# Fitting a nanobody to an Asp23/Gls24 family protein

How can a binder grip a surface that mixes oily and aromatic side chains with exposed backbone and many acidic groups? That is the problem posed by this site on the Asp23/Gls24 family envelope stress response protein from Candidatus Acetothermia bacterium. All structures and outcomes here are computed, and none is confirmed by experiment.

Target: MAEARVEVQLPFGRLVLRPEVLAAIVGKTVDQIEGVKLWHPKGFMGVLGGESGVELDFPEPGVISVNVKIAVMYGYPVHEVAQGVQQAVREALEGFAGVRAKEVNVYVQEVFLPELELEGGEDAAE

Starting nanobody: QVQLVETGGGLVQAGGSLRLSCAASGNISDLFMVGWYRQAPGKQRELVAAIFSTGNINYADSVQGRFTISRDNAKNAVYLQMNSLTPEDTAVYFCNALKKKPGSKFKHYRYWGQGTQVTVSS

The predicted pose of the binder on its target:
């Protein structure tokens, strides 16, 4: 990524946001959406790679373009989930950082199965 | 723990119809998936139809167009309407459900009913 940054005017100065912070906002936003996770290439090991399923571009000052790669859990309607991800990511970046999101491109890289555990002592809050 | 009880099985002539019901001990709206599997003698258990809390529905190719799965939250039940039955549909039909593990995003518990026999005579 380039050394571009986003600057937001404050009453007594400015707020400067690094690309890593913006990528983290995107990743956290995706993590909160049911049925979806940020996609990582197989063999991905480093947290230091930041949000490896997130690619940012800064076409103009104060403007951001996002490519986000996701995996969707089987049973969720992929097209609707992808639209939800797009909207949530745009809203988080615009609301939190004050940037203009030119585009948010969502790439569905895989569909994965629900993880199963042996039922045995479930204490669901019923 | 979710208990599942199937009803509606029986003997029917080829070309006929049956409606299976699956009642759950808890609220079915808390289940991520409810579905039907079947097992004929000497064969592996196979998925027939599933309905997800998202509204998505999935059918096995062999029953597409003949079987319809539906959910009735007021009656706390899931139904399988089976039309145009053939002797190849003869099997024990099991209700199956997935319930999301509390506090987990992707982990689920799986529950099985005891099964109901469907026999289609020629």
């Amino acid at each position: 990524m380039a050394e571009a940054r986003v600057e937001v005017q404050l009453p007594f100065g400015r707020l400067v946001l690094r690309p890593e912070v913006l990528a983290a906002i995107v990743g956290k936003t995706v993590d909160q959406i049911e049925g979806v996770k940020l996609w990582h290439p197989k063999g991905f090991m480093g947290v230091l790679g930041g949000e490896s399923g997130v690619e940012l571009d800064f076409p103009e000052p104060g403007v951001i373009s996002v490519n986000v790669k996701i995996a969707v859990m089987y049973g969720y309607p992929v097209h609707e989930v992808a639209q939800g991800v797009q909207q949530a990511v745009r809203e988080a970046l615009e609301g939190f950082a004050g940037v203009r999101a030119k585009e948010v491109n969502v790439y569905v890289q895989e569909v994965f199965l629900p993880e199963l555990e042996l039922e045995g002592g479930e204490d669901a809050a019923e | 723990q979710v208990q599942l009880v199937e009803t509606g099985g029986g003997l029917v002539q080829a070309g006929g119809s049956l409606r299976l019901s699956c009642a759950a001990s808890g609220n079915i709206s808390d289940l991520f998936m409810v579905g039907w599997y079947r097992q004929a003698p000497g064969k592996q258990r196979e998925l027939v139809a599933a309905i997800f809390s998202t509204g998505n529905i999935n059918y096995a190719d062999s029953v597409q167009g003949r079987f319809t799965i539906s959910r009735d939250n007021a009656k706390n039940a899931v139904y399988l309407q089976m039309n145009s039955l053939t002797p190849e549909d003869t099997a024990v039909y099991f209700c199956n459900a997935l319930k999301k593990k509390p506090g987990s995003k992707f982990k689920h518990y799986r529950y099985w009913g005891q099964g109901t026999q469907v026999t289609v005579s020629s």

Residues are numbered sequentially along each chain, not by an antibody scheme. Each design edits the binder and is compared with the baseline, the best design so far.

## Design 1

Q: What does Thr54Leu/Lys100Asp/Tyr111His do?

A: It comes out far behind in the prediction, with no reliable binding pose. In the baseline, Thr54 in CDR2 hydrogen-bonds to the target's Gly75 backbone, while in CDR3 Lys100 grazes target Glu34 and Tyr111 rests on target Glu119. Leucine lacks threonine's hydroxyl and aspartate could repel the glutamate, but no edit is isolated.

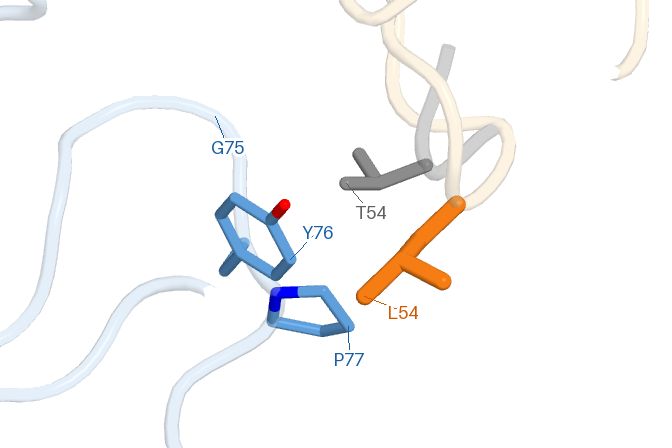
Thr54Leu is shown near target Gly75, Tyr76 and Pro77, with the old side chain gray, the new one orange and target residues blue. Throughout, dashed lines are the polar contacts of just the one model drawn; the text counts only contacts that most of the models share.

## Design 2

Q: How does Tyr109Glu/Tyr111Phe fare in CDR3?

A: It is predicted to bind worse. Binder Tyr109 lies along target Glu117, Leu118, Glu119 and Glu122, and Tyr111 also meets that Glu119. Neither replacement keeps a stable contact. A carboxylate probably suits this acidic stretch poorly, though the hydroxyl lost at 111 may also matter.

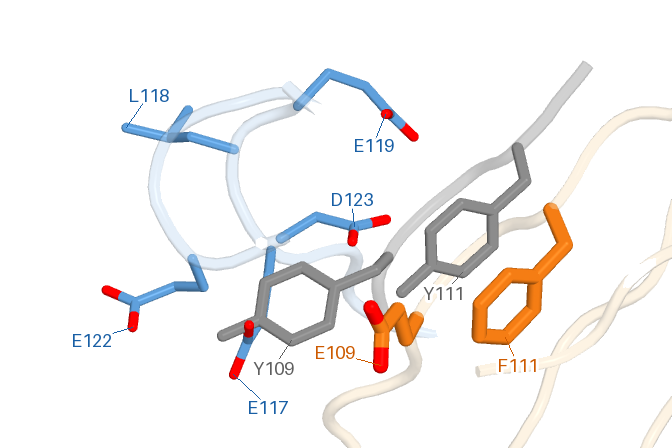
Tyr109Glu/Tyr111Phe is shown with target Glu117, Leu118, Glu119 and Glu122.

## Design 3

Q: What follows from Phe32Trp/His108Trp/Tyr109Phe?

A: This is expected to be a much weaker binder, and its placement is uncertain. Baseline Phe32 in CDR1 and His108 in CDR3 both touch target Met73, so two tryptophans might crowd that spot. The binder also loses the Tyr109 hydroxyl, leaving the cause open.

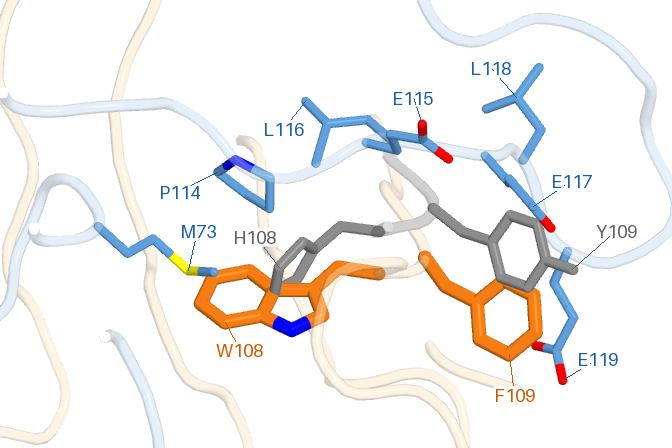
His108Trp/Tyr109Phe is shown with target Met73 and Pro114 through Glu119.

## Design 4

Q: How does Phe32Trp/Leu98Tyr/Lys99Asn compare?

A: It is computed to be strongly unfavorable. In the baseline, Phe32 contacts target Met73 and Tyr76, Leu98 contacts target Pro114 and Leu116, and Lys99 forms a salt bridge with target Glu122. Added bulk or lost charge could be responsible, but there is no dependable structure to consult.

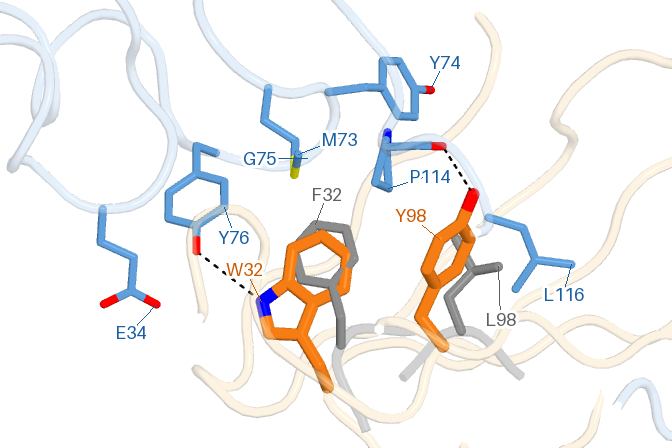
Phe32Trp/Leu98Tyr is shown with target Met73 through Tyr76, Pro114 and Leu116.

## Design 5

Q: What about Lys99Asn/Tyr109Leu in CDR3?

A: It is predicted to bind far worse, without settling into a credible pose. Asparagine cannot keep the salt bridge to target Glu122, and leucine removes the ring lying along the same acidic stretch. Either loss may loosen the loop's hold.

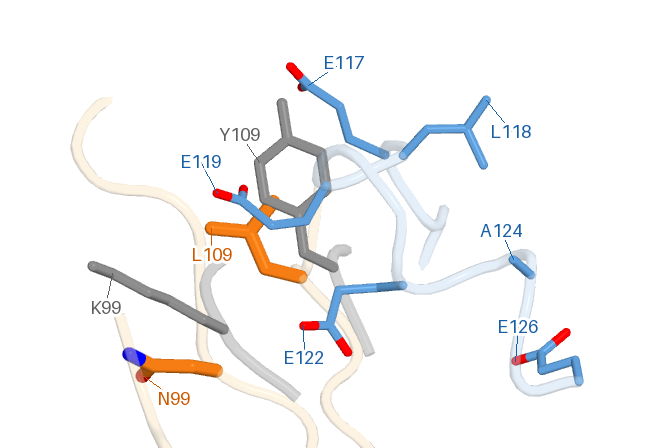
Lys99Asn/Tyr109Leu is shown with target Glu117, Leu118, Glu119 and Glu122.

## Design 6

Q: What does Leu98Trp do alone?

A: It comes out ahead in the prediction and becomes the baseline. This CDR3 tryptophan keeps leucine's contacts with target Pro114 and Leu116 and also reaches target Tyr74, suggesting that the broad ring fills available space. Elsewhere, binder Lys100 gains a salt bridge to target Glu34, and binder Arg110 a backbone hydrogen bond with target Glu117.

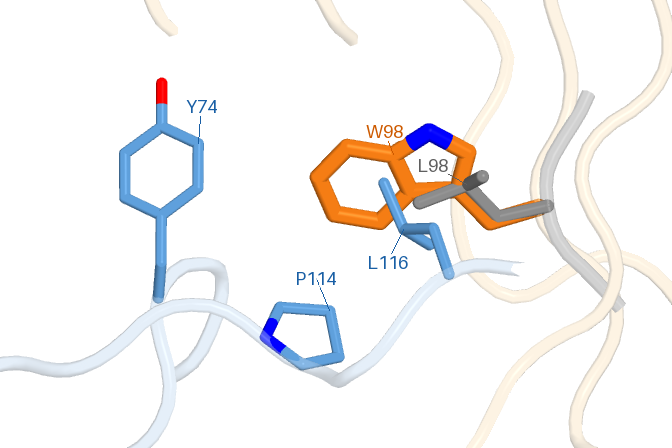
Leu98Trp is shown with target Tyr74, Pro114 and Leu116.

## Design 7

Q: How does Phe32Tyr/Phe52Trp/Asn56Gln fare?

A: It is expected to hurt greatly, and no trustworthy complex emerges. The original CDR1 and CDR2 residues all sit against target Gly75, within the loop from Tyr74 to Pro77. Each replacement is larger, so together they may spoil a close fit.

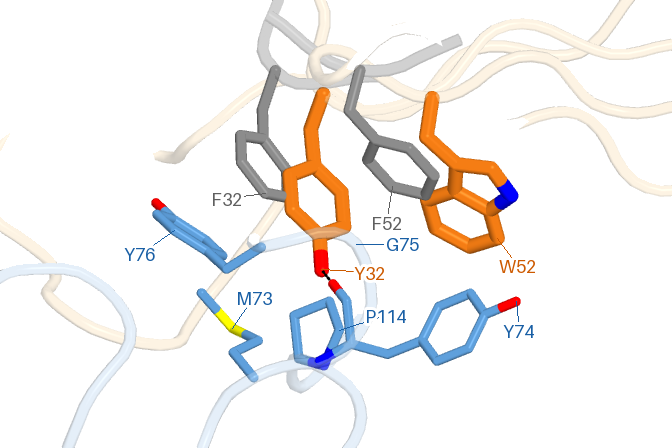
Phe32Tyr/Phe52Trp is shown with target Met73 through Tyr76 and Pro114.

## Design 8

Q: What is the effect of Lys101Glu/Phe106Leu in CDR3?

A: The pair is computed to be unfavorable. Binder position 101 trades a salt bridge with target Glu117 for a like charge beside it. Binder Phe106 spreads over target Gly35, Val36, Lys37, Met73 and Phe112, whereas leucine's side chain reaches only the last. Both edits plausibly contribute.

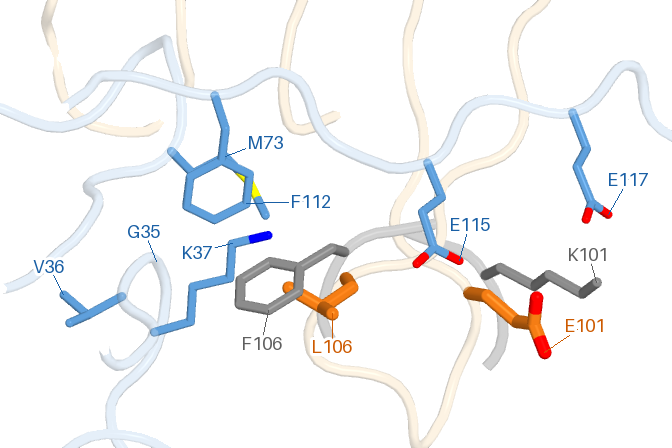
Lys101Glu/Phe106Leu is shown with target Gly35 through Lys37, Met73, Phe112 and Glu117.

## Design 9

Q: How does Lys100Arg compare?

A: It is predicted to bind worse. Either side chain at this CDR3 position forms a salt bridge with target Glu34, so the contacts do not explain the difference.

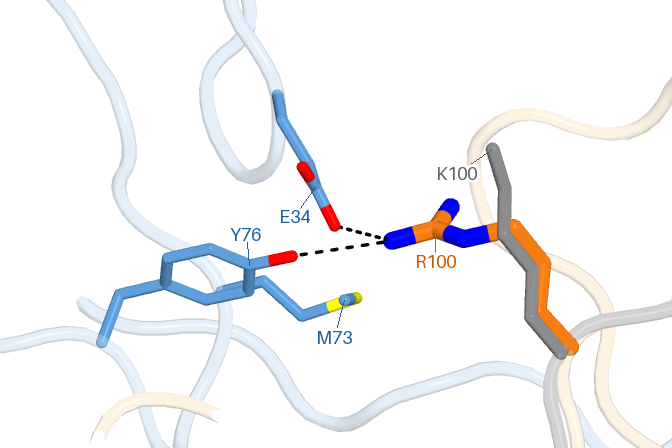
Lys100Arg is shown with target Glu34, Met73 and Tyr76.

## Design 10

Q: What does Asn58Ser/Tyr111Trp do?

A: It comes out behind in the prediction. Serine in CDR2 preserves the hydrogen bond to target Tyr74. Tryptophan gives up tyrosine's hydrogen bond and packing with target Glu119 and moves to target Gly120 and Gly121, while binder Trp98 loses target Tyr74. These shifts may outweigh the contacts gained elsewhere.

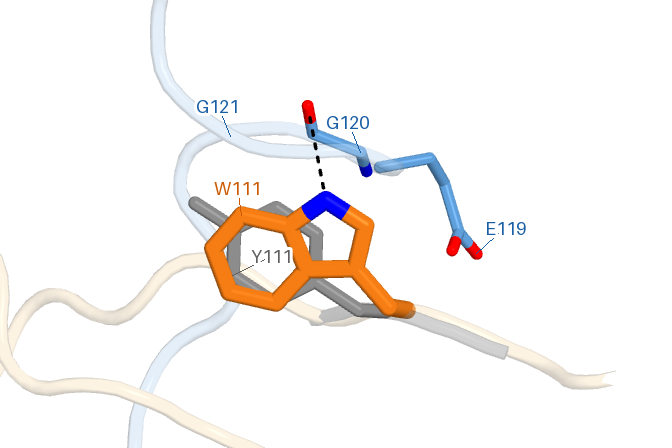
Tyr111Trp is shown with target Glu119, Gly120 and Gly121.

## Design 11

Q: What follows from His108Phe/Arg110Glu in CDR3?

A: This is expected to be a stronger binder, and both edits enter the baseline. Position 108 still touches target Met73 and Pro114, position 110 still touches target Leu116, and their backbone hydrogen bonds persist, so the contacts offer no explanation. Phenylalanine may suit its nonpolar neighbors better than histidine, but neither edit is tested alone.

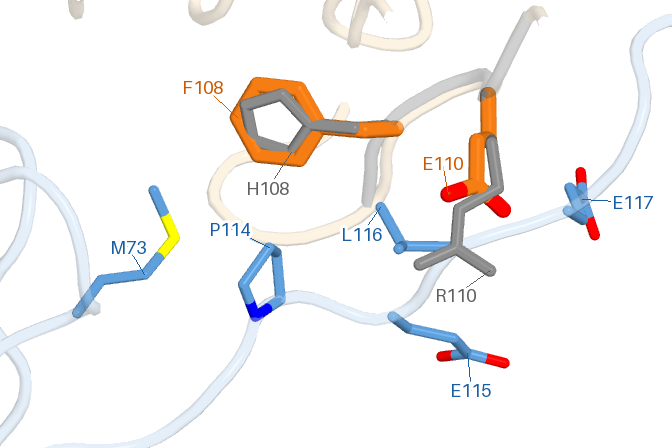
His108Phe/Arg110Glu is shown with target Met73 and Pro114 through Glu117.

## Design 12

Q: How does Lys105Asn/Glu110Lys fare?

A: It is expected to hurt. Lys105 in CDR3 hydrogen-bonds to the backbone of target Asp31, Ile33 and Val36, while the shorter, neutral asparagine only brushes the surface. Binder Lys110 keeps glutamate's contacts and adds target Leu118. The lost hydrogen bonds seem the likelier cause, although the charge reversal could contribute.

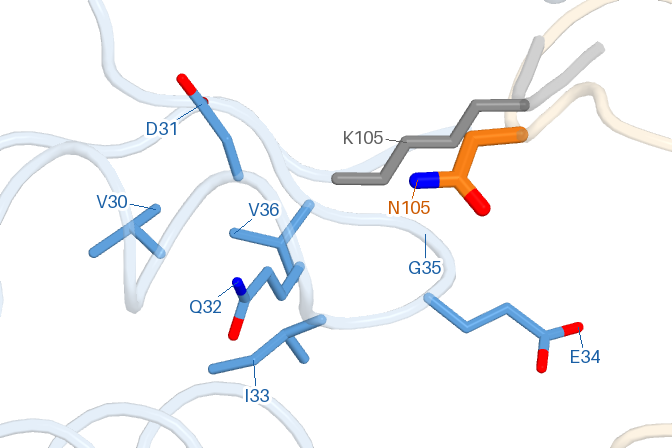
Lys105Asn is shown with target Val30 through Val36.

## Design 13

Q: What about Asn58Asp/Lys100Arg/Glu110Asp?

A: It is predicted to bind better, and all three edits carry forward. Binder Asp58 keeps the hydrogen bond to target Tyr74 and now also presses against it. Binder Arg100 retains the salt bridge and adds a hydrogen bond to target Tyr76, while Asp110 preserves its predecessor's contacts. Since Lys100Arg alone falls behind in design 9, the gain probably depends on the other edits or the changed baseline.

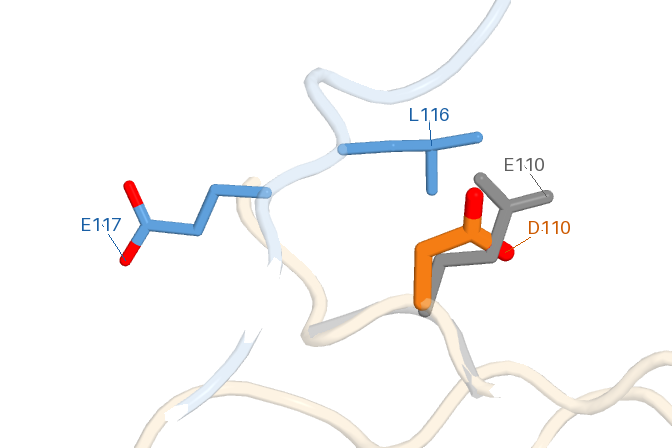
Glu110Asp is shown with target Leu116 and Glu117.

## Design 14

Q: What does Thr54Ser do in CDR2?

A: It is computed to be unfavorable. Serine still touches target Pro77 but loses target Tyr76 and the hydrogen bond to the target's Gly75 backbone. Both side chains carry a hydroxyl, so threonine's methyl group likely supplies packing and helps aim it.

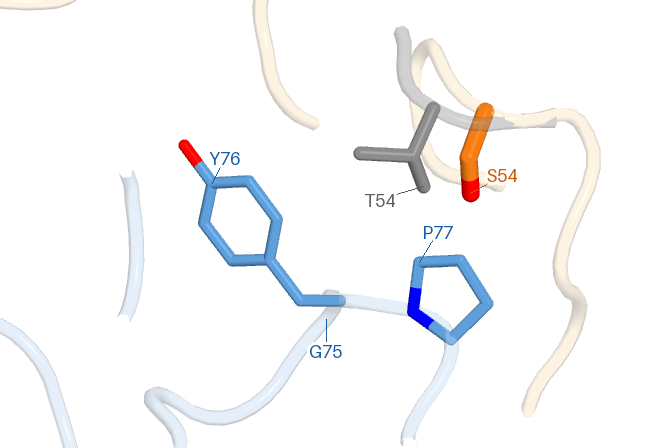
Thr54Ser is shown with target Gly75, Tyr76 and Pro77.

## Design 15

Q: How does Phe106Leu fare alone?

A: It is expected to give a weaker binder. Leucine keeps target Met73, Phe112 and the backbone hydrogen bond with target Glu115, but loses target Gly35, Val36 and Lys37. As design 8 also suggests, a flat ring seems to span this patch better than a branched chain.

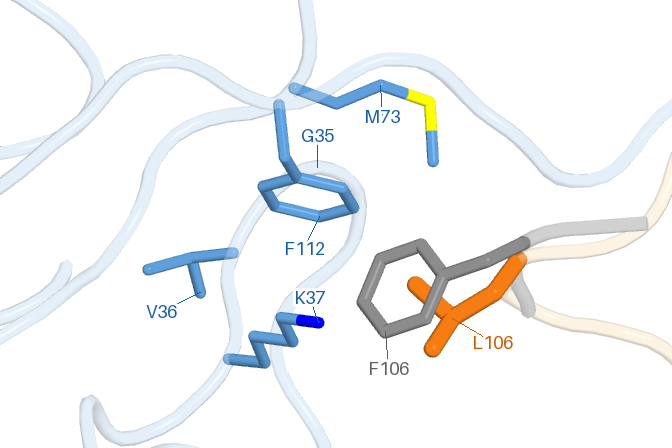
Phe106Leu is shown with target Gly35 through Lys37, Met73 and Phe112.

## Design 16

Q: What is the effect of Phe32Trp/Lys105Ile?

A: It falls far behind in the prediction, with no reliable placement. Isoleucine cannot reproduce lysine's hydrogen bonds to the target backbone, and tryptophan may be too large where phenylalanine meets target Met73, Gly75 and Tyr76. Their effects cannot be separated.

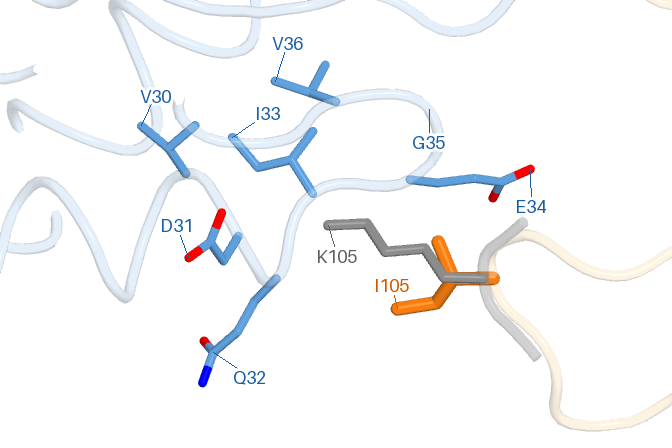
Lys105Ile is shown with target Val30 through Val36.

## What this target wants

Design 13 is the overall best and is predicted to bind far better than the start. It carries Asn58Asp/Leu98Trp/Lys100Arg/His108Phe/Arg110Asp.

Final nanobody: QVQLVETGGGLVQAGGSLRLSCAASGNISDLFMVGWYRQAPGKQRELVAAIFSTGNIDYADSVQGRFTISRDNAKNAVYLQMNSLTPEDTAVYFCNAWKRKPGSKFKFYDYWGQGTQVTVSS

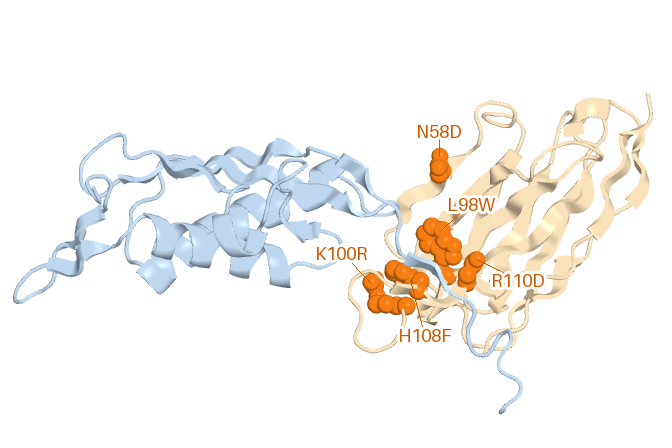
The final complex shows the target in pale blue, the binder in pale orange and the side chains that differ from the start as orange spheres.

The predictions favor a CDR3 whose backbone at 106, 108 and 110 pairs with the target strand at Glu115 and Glu117. Single edits support tryptophan at binder position 98 and phenylalanine at 106 for broad packing, and threonine at 54 for both packing and hydrogen bonding. Combined edits lend less certain support to binder Phe108, Lys105 reaching the target backbone, Lys101 and tyrosines at 109 and 111 facing target glutamates, and acidic residues at 58 and 110.

The predictions argue against shrinking binder positions 54 or 106 and, more tentatively, against enlarging Phe32 or Phe52, removing the charge of Lys99 or Lys105, or placing acids at 100, 101 or 109. Charge appears best chosen position by position, even against so acidic a site.